# A helical minibinder against a fungal decarboxylase domain

The target was an oxo-4-hydroxy-4-carboxy-5-ureidoimidazoline decarboxylase domain-containing protein from leotiomyceta, possibly represented by a single domain.

Target sequence: MVSLPPTSTLPALGAEQRAQILDTLFEPCLQLHTLSVSLLREQSFSTYDTLIEAVGEQLLELHRSNLESDQEWLEAILSAHPRLGEKKVESEQSRKEQAQLNQGGADEAEKLVDMNRKYEDKFPGLRYVVFVNGRSRPVIMEDMQRRIDRGDIQLEKQEAIKAMCDIAKDRAKKLGG

The 75-residue starting binder: DEEFYRELREIVEENKDEYRFLIRRYGRKNPREVFRMFINLARRKGFRRLYELLKEAERTYKNYYDIIEYVMRRV

Predicted complex (target, then binder):
């Protein structure tokens, strides 16, 4: 597990190192690098929580924007998160092997795939993003269904931004930031 | 416009390391990301006129490639 450097050292790091910090806290995403790599050099942050909140504010600024380009930018960043239940797999064979290892949960996995599809059909350009925070799959799936039924893409973007920041803060805590 | 290029040049120089990283990794295949970086930096720096002109260039493809070429030569 990679530890996070002190926030005070970030401006002295190279851009690639700052991008790696963003990838660690959030997800690997070109559009997030474009948005935030310079922020990590230009501002002083006393904690990773305040850094994460500043990135979150950048995302909210895109959300509030009337420009189509800013909305496309936000959607690209929000869609960088893997689908719930999805694992990063370098090959099709590894993906198949992991699916086989979940044979006891085959019905649950199929339901999750179906719910991800329903969510993405309802909200083109988005993926369901949630900070699980120890909640069970049934509770999470009820939340997915509720948000699909609500059908408000603007609220979904707000939920996704909040979840991304909550996940990032949890990661920072676990990595000693 | 001399004011436009002066402001653009200032942003390029202040963020050359970040821009070199993004261009090296993404810029030739993702020229739109070049504009997004500079639009964001113009907004943050308060260069309102530059911001508006970059947005118009991205939206219309007017001056789009000239601006990309100018920036690419300076990093």
């Amino acid at each position: 597990m990679v530890s996070l450097p002190p926030t005070s050292t970030l401006p002295a790091l190279g851009a690639e190192q700052r991008a790696q910090i963003l990838d660690t806290l959030f997800e690997p995403c070109l559009q997030l690098h474009t948005l935030s790599v310079s922020l990590l050099r230009e501002q002083s942050f006393s904690t990773y929580d305040t850094l994460i909140e500043a990135v979150g504010e950048q995302l909210l600024e895109l959300h509030r924007s009337n420009l189509e380009s800013d909305q496309e930018w936000l959607e690209a960043i929000l869609s960088a998160h893997p689908r719930l239940g999805e694992k990063k797999v370098e090959s099709e064979q590894s993906r198949k092997e992991q699916a086989q290892l979940n044979q006891g949960g085959a019905d649950e996995a199929e339901k999750l795939v179906d719910m991800n599809r329903k969510y993405e059909d309802k909200f083109p350009g988005l993926r369901y993003v949630v900070f699980v925070n120890g909640r069970s799959r049934p509770v999470i799936m009820e939340d997915m269904q509720r948000r699909i039924d609500r059908g408000d893409i603007q609220l979904e973007k707000q939920e996704a931004i909040k979840a991304m920041c909550d996940i990032a803060k949890d990661r920072a805590k676990k990595l000693g930031g | 416009d001399e004011e436009f290029y002066r402001e653009l040049r200032e942003i390029v120089e202040e963020n050359k390391d970040e821009y070199r990283f993004l261009i090296r990794r993404y810029g030739r295949k993702n020229p739109r990301e070049v504009f997004r970086m500079f639009i964001n930096l113009a907004r943050r720096k308060g260069f309102r006129r530059l911001y508006e002109l970059l947005k118009e260039a991205e939206r219309t493809y007017k001056n789009y490639y000239d601006i990309i070429e100018y920036v690419m030569r300076r990093v």

Every structure and outcome here reflects a prediction model's view of the interface, and none was measured in a laboratory.

The binder's first helix lay across the target's Ala15, Arg18, Leu30 and Arg41. Its second helix ran past target Gln31 and Trp73, offering arginines to target Glu42, Asp70 and Glu72, and its third reached target Leu67. Each variant was made from, and compared with, the best design so far, called the parent. Residues belong to the binder unless assigned to the target.

## 1. Phe21Trp + Arg43Lys

Phe21Trp + Arg43Lys made the design far less likely to bind, by the model. In the parent, Phe21 rested on target Ala15, Glu16 and Ala19, and Arg43 formed a salt bridge with target Asp70. The variant could not be placed reliably, so its contacts offered no explanation and neither edit could be singled out.

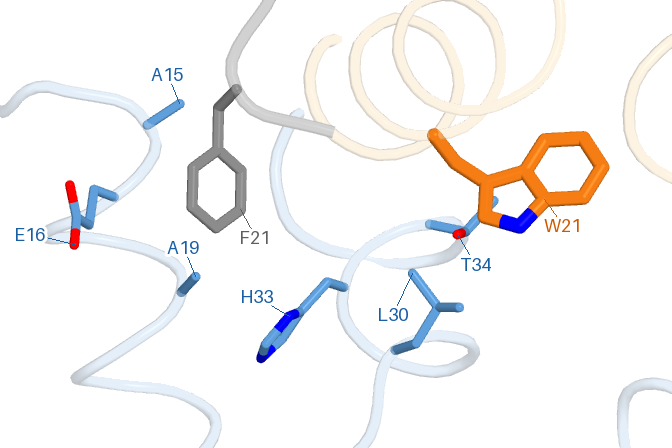
Phe21Trp overlaid on the parent's pose near target Ala15, Glu16 and Ala19, with the old side chain gray, the new one orange and target residues blue. Only one of the repeated predictions is pictured each time, with dashes for its possible hydrogen bonds; some don't hold up in repeat predictions, and the text doesn't count them.

## 2. Glu18Lys + Arg43Lys

Predicted affinity decreased sharply with Glu18Lys + Arg43Lys. Glu18, on the first helix, had paired with target Arg18 and Arg41. No dependable pose emerged, but putting a positive charge between those arginines probably replaced attraction with repulsion.

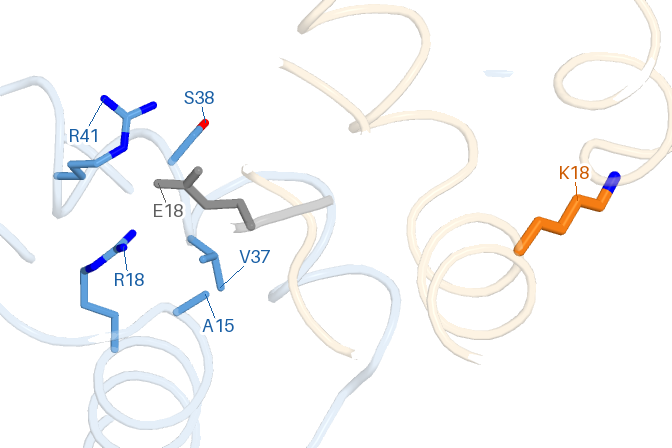
Glu18Lys overlaid on the parent's pose beside target Arg18 and Arg41.

## 3. Glu14Arg + Asp17Glu

Glu14Arg + Asp17Glu was predicted to strengthen binding, and this variant became the parent. Position 14 kept its hydrogen bond to target Arg41, a backbone contact that survived the charge reversal. The longer Glu17 retained the salt bridge to target Arg18 and the hydrogen bond to the backbone of target Ala15, while adding packing against target Gly14 and Ala15.

The binder also shifted: Phe21 reached target His33 and Tyr26 bonded to the backbone of target Leu30, although Arg32 lost target Glu72. The gain may have come from this reseating as much as from either side chain.

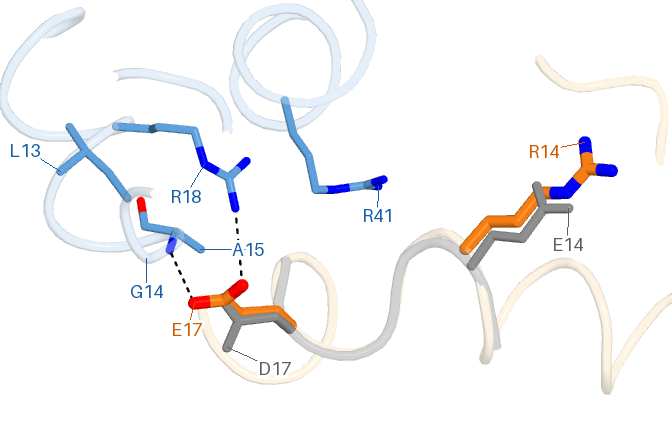
Glu14Arg and Asp17Glu with target Gly14, Ala15, Arg18 and Arg41.

## 4. Tyr26Phe + Val34Ile

Tyr26Phe + Val34Ile was expected to hurt binding badly. Tyr26 had hydrogen-bonded to target His33 and the backbone of target Leu30. Phenylalanine, lacking the hydroxyl, only packed against target Leu30 and Thr34. On the second helix, Ile34 lost the contact valine had made with target Leu30, and the pose moved. The missing hydroxyl was a plausible cause, though it was not tested alone.

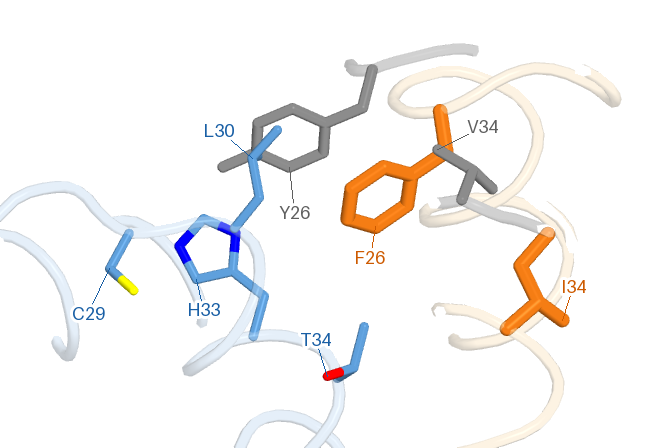
Tyr26Phe and Val34Ile near target Leu30, His33 and Thr34.

## 5. Leu22Thr + Arg25Tyr + Arg43Lys

With Leu22Thr + Arg25Tyr + Arg43Lys, the model judged binding much less likely. In the parent, Leu22 covered target His33 and Thr34, Arg25 paired with target Asp23, and Arg43 engaged target Leu67, Ser69 and Asp70. The variant found no clear placement. Reduced nonpolar cover at position 22 and the removal of a charge at 25 were both possible causes.

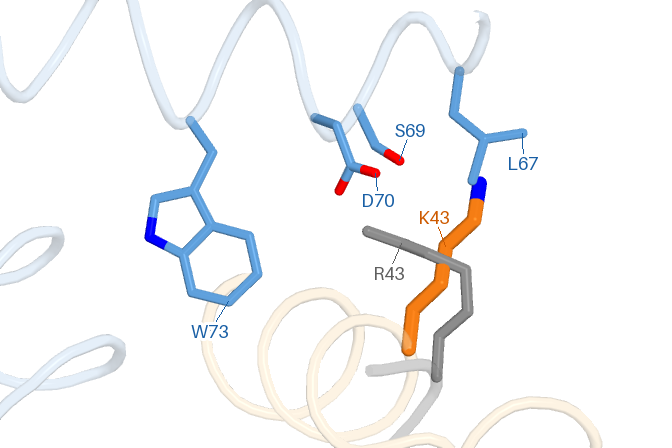
Arg43Lys overlaid on the parent's pose near target Leu67, Ser69 and Asp70.

## 6. Leu22His + Arg25Asn + Met37His

Leu22His + Arg25Asn + Met37His was predicted to weaken binding greatly. His22 gained a hydrogen bond to target Thr34 but left target His33, and Asn25 gave up the salt bridge to target Asp23. Met37 had stretched from the second helix across target Leu30, Gln31, Thr34 and Trp73, whereas histidine reached only Thr34. The polar rings appeared to fit this patch less well than flexible, nonpolar side chains.

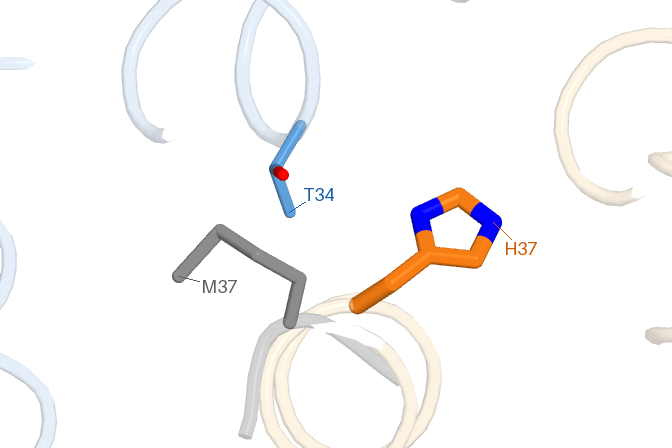
Met37His beside target Thr34, with the parent laid onto the variant's pose.

## 7. Glu33Gln + Lys45Arg

Glu33Gln + Lys45Arg left predicted affinity essentially unchanged, and the parent was retained. Glu33 had only grazed target Leu30 and Gln31. Neutral glutamine packed against both and hydrogen-bonded to target Thr34. However, Arg45 lost lysine's salt bridge to target Glu42, and the shifted pose cost Tyr26 its backbone bond to target Leu30. Gains and losses may have cancelled.

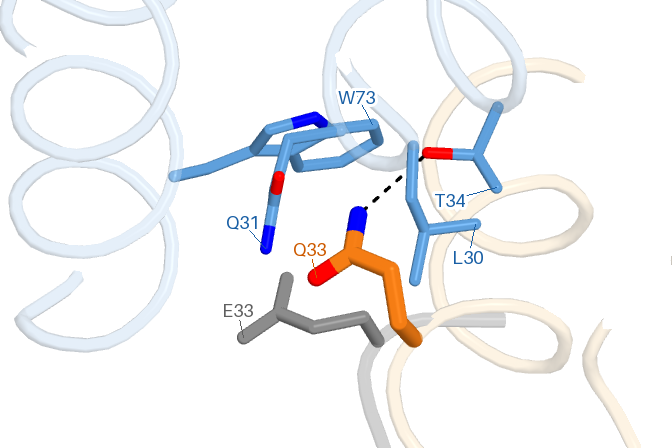
Glu33Gln near target Leu30, Gln31 and Thr34, with the parent laid onto the variant's pose.

## 8. Glu18Leu + Tyr26Phe

A steep decrease in predicted affinity followed Glu18Leu + Tyr26Phe. Leucine could not replace the carboxylate facing target Arg18 and Arg41, nor could phenylalanine supply the hydroxyl near target Leu30 and His33. The pose was too uncertain to interpret, but the first helix had presumably lost polar anchors at both positions.

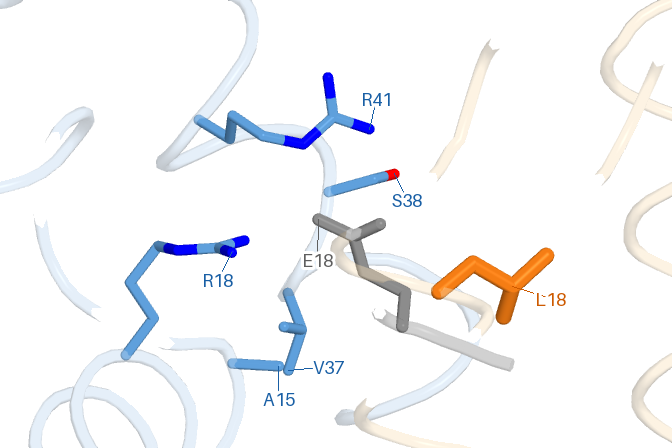
Glu18Leu overlaid on the parent's pose near target Arg18, Val37 and Arg41.

## 9. Arg24Trp + Arg43Lys

Arg24Trp + Arg43Lys was expected neither to help nor to hurt, so the parent stayed. Arg24 had merely brushed target Glu16, and tryptophan found no lasting partner. Lys43 gave up arginine's contacts with target Leu67, Ser69 and Asp70, while Asn30 and Glu33 gained packing on target Leu30. This tolerance suggested that the earlier losses involving Lys43 owed much to its companion edits.

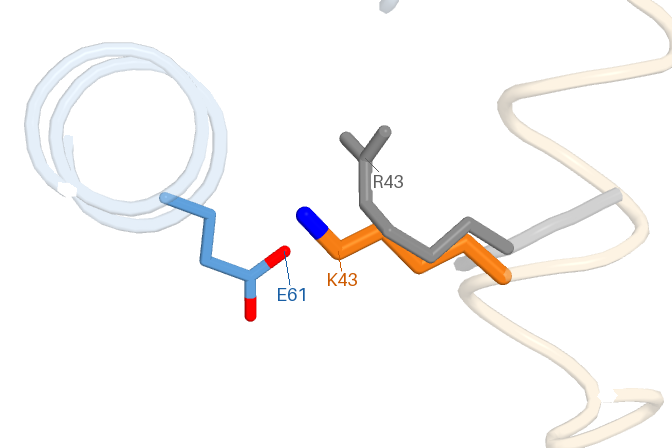
Arg43Lys beside target Glu61, with the parent laid onto the variant's pose.

## 10. Glu18His + Leu22Lys

By the model, Glu18His + Leu22Lys left the design far less likely to bind. Histidine removed the negative charge facing target Arg18 and Arg41, and lysine brought a charge to where leucine had packed on target His33 and Thr34. Either could have been responsible, and no convincing pose was available to separate them.

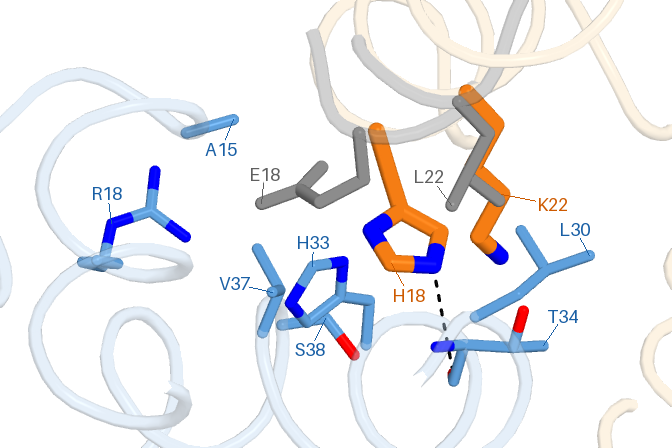
Glu18His and Leu22Lys near target Arg18, His33 and Thr34.

## 11. Leu22Ala + Met37Gln

Leu22Ala + Met37Gln was predicted to weaken binding substantially. Ala22 fell short of target His33 and Thr34 and scarcely reached target Leu30. Gln37 kept target Leu30 and Thr34 but lost methionine's reach to target Gln31 and Trp73. The neighbouring Val34 and Leu41 also lost contacts, suggesting that the middle of the interface had loosened.

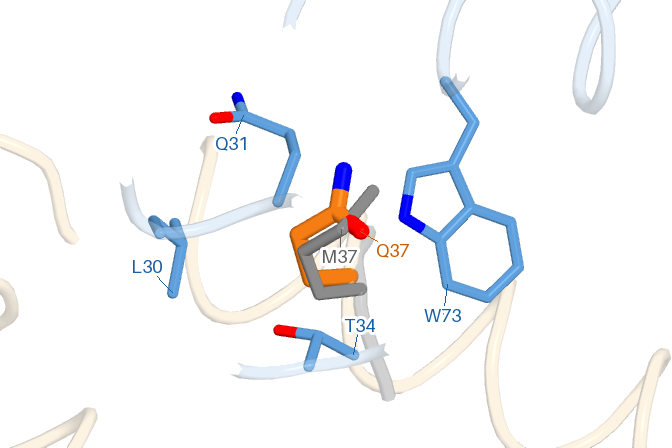
Met37Gln with target Leu30, Gln31, Thr34 and Trp73.

## 12. Glu18Asp + Phe21Trp + Lys55Val

Predicted affinity increased with Glu18Asp + Phe21Trp + Lys55Val, and these edits were carried forward. Though shorter, Asp18 preserved the salt bridges to target Arg18 and Arg41. Trp21 lay on target Ala15, Glu16 and Ala19, much as phenylalanine had. On the third helix, Val55 packed against target Leu67, where lysine had made no stable contact in the parent.

As the binder shifted, Asn30 and Glu33 settled onto target Leu30, while Glu17 withdrew from target Gly14 and Ala15. No edit could take sole credit, but Trp21, also present in variant 1, was evidently acceptable in this setting.

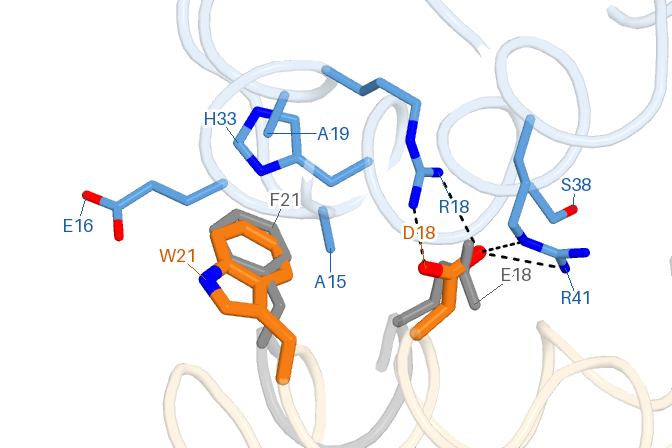
Glu18Asp and Phe21Trp with target Ala15, Glu16, Arg18, Ala19 and Arg41.

## 13. Glu33Asn + Asn40Asp + Leu41Ile

Glu33Asn + Asn40Asp + Leu41Ile was expected to hurt binding. Asn33 exchanged packing on target Gln31 for target Trp73, and position 41 remained marginal. Asn40 had hydrogen-bonded to the backbone of target Leu35. Aspartate lost that bond and put a negative charge near target Asp70, making repulsion a likely contributor. Arg36 also switched from target Glu72 to Asp70.

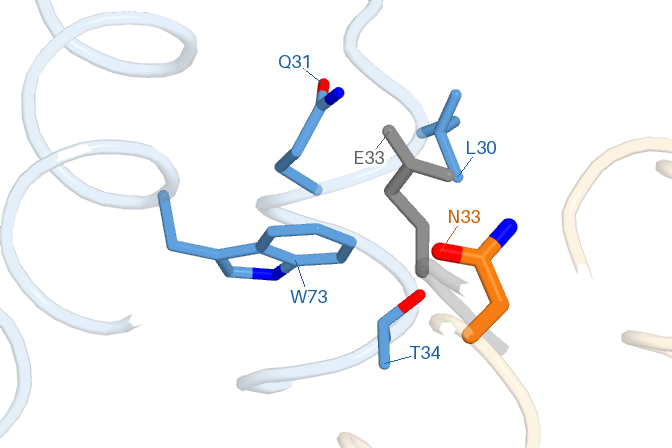
Glu33Asn near target Leu30, Gln31 and Trp73.

## 14. Arg36Leu + Arg43Lys + Tyr51Glu

The model rated binding far less likely after Arg36Leu + Arg43Lys + Tyr51Glu. Leu36 still touched target Trp73 but lost arginine's packing on target Ser69 and its salt bridge to target Glu72. Lys43 no longer paired with target Asp70, and Glu51 made no steady contact where tyrosine had skimmed target Leu67 and Asp70. Removing positive charge and adding negative charge probably suited this acidic region poorly.

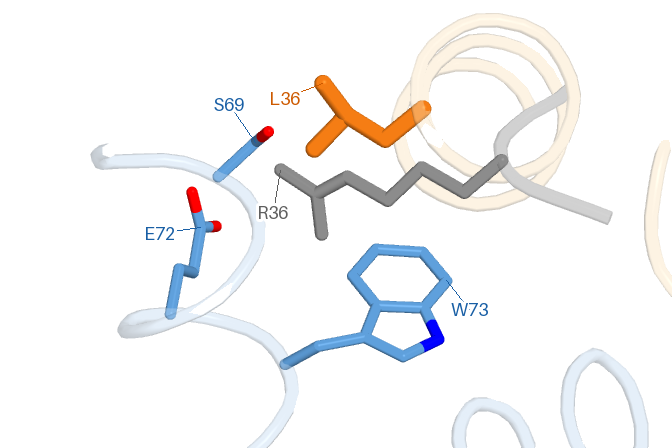
Arg36Leu with target Ser69, Glu72 and Trp73.

## 15. Tyr26Glu + Glu33Asp + Arg43Ile

Tyr26Glu + Glu33Asp + Arg43Ile brought a large decrease in predicted affinity. Glu26 kept target Leu30 but lost the tyrosine's packing and hydrogen bond with target His33. Asp33 left target Leu30 and Gln31 and barely reached target Trp73. Ile43 could not pair with target Asp70, and Val55 came away from target Leu67. The interface seemed to have loosened in several places at once.

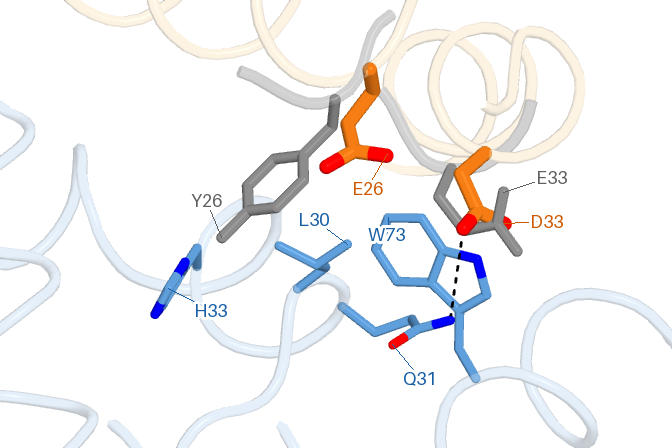
Tyr26Glu and Glu33Asp near target Leu30, Gln31, His33 and Trp73.

## 16. Glu33Asp + Asn40Gln

Glu33Asp + Asn40Gln was predicted to strengthen binding, and the variant became the parent. With Tyr26 and Arg43 in place, Asp33 packed on target Leu30 and hydrogen-bonded to target Trp73, whose ring NH suits a carboxylate. Gln40 traded the backbone bond to target Leu35 for packing on that residue, stayed against target Trp73 and hydrogen-bonded to target Asp70. Unlike the aspartate of variant 13, its longer, neutral amide could donate to that acid. The two edits' shares in the gain remained unresolved.

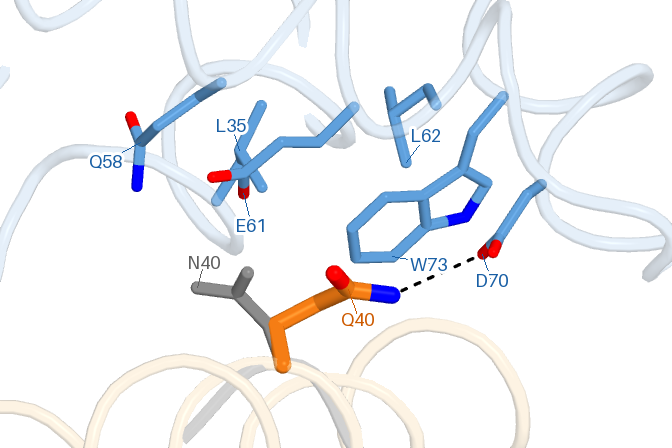
Asn40Gln with target Leu35, Asp70 and Trp73.

## 17. Trp21Val + Leu22Trp + Tyr51Phe

Trp21Val + Leu22Trp + Tyr51Phe was expected to hurt binding severely. Val21 kept target Ala15 and Glu16 but lost target Ala19 and His33. Trp22 added target Ala15 and Val37 to leucine's contacts, and Phe51 packed more fully on target Leu67. The contacts alone did not explain so large a loss. Moving the bulk from position 21 to 22 may have spoiled the fit.

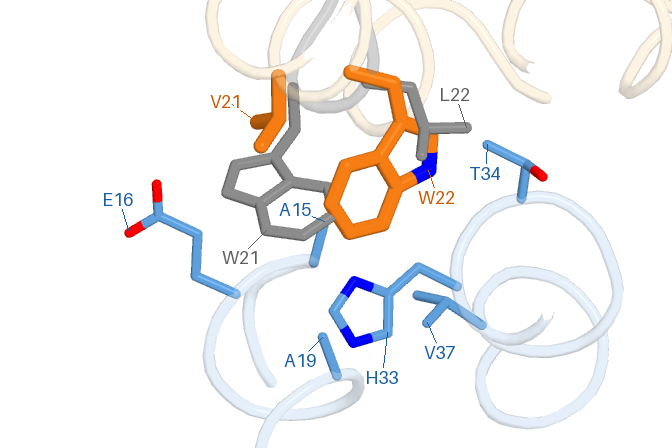
Trp21Val and Leu22Trp near target Ala15, Ala19, His33, Thr34 and Val37.

## The resulting design

Variant 16 was the best overall, carrying Glu14Arg + Asp17Glu + Glu18Asp + Phe21Trp + Glu33Asp + Asn40Gln + Lys55Val. By the model, it was far more likely to bind than the starting design, and its interface was predicted with confidence.

Its sequence: DEEFYRELREIVERNKEDYRWLIRRYGRKNPRDVFRMFIQLARRKGFRRLYELLVEAERTYKNYYDIIEYVMRRV

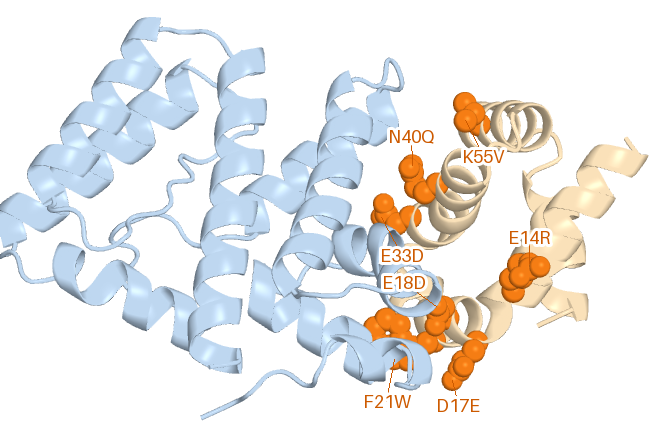
The whole final complex, with the target pale blue, the binder pale orange and side chains that differ from the start as orange spheres.

## What this target wants from a binder

On the first helix, the predictions favored an acid at position 18 between target Arg18 and Arg41, and a large aromatic at 21 over target Ala15, Glu16 and Ala19. They also favored leucine at 22 on target His33 and Thr34, and tyrosine at 26, offering both ring and hydroxyl near target Leu30 and His33.

On the second helix, they favored Asp33 and Gln40 around target Trp73, methionine at 37 on target Thr34, and arginines at 36, 43 and 44 facing target Glu72, Asp70 and Glu42. Arg43 was replaceable by lysine in one setting. On the third helix, a nonpolar Val55 complemented target Leu67.

The changes to avoid, by these predictions, were removing the acid at 18, replacing Leu22 or Tyr26, making position 37 polar, and adding acids or stripping positive charge near target Asp70 and Glu72. Because edits always came in groups, these preferences remain inferences, best supported where different substitutions at one position agreed.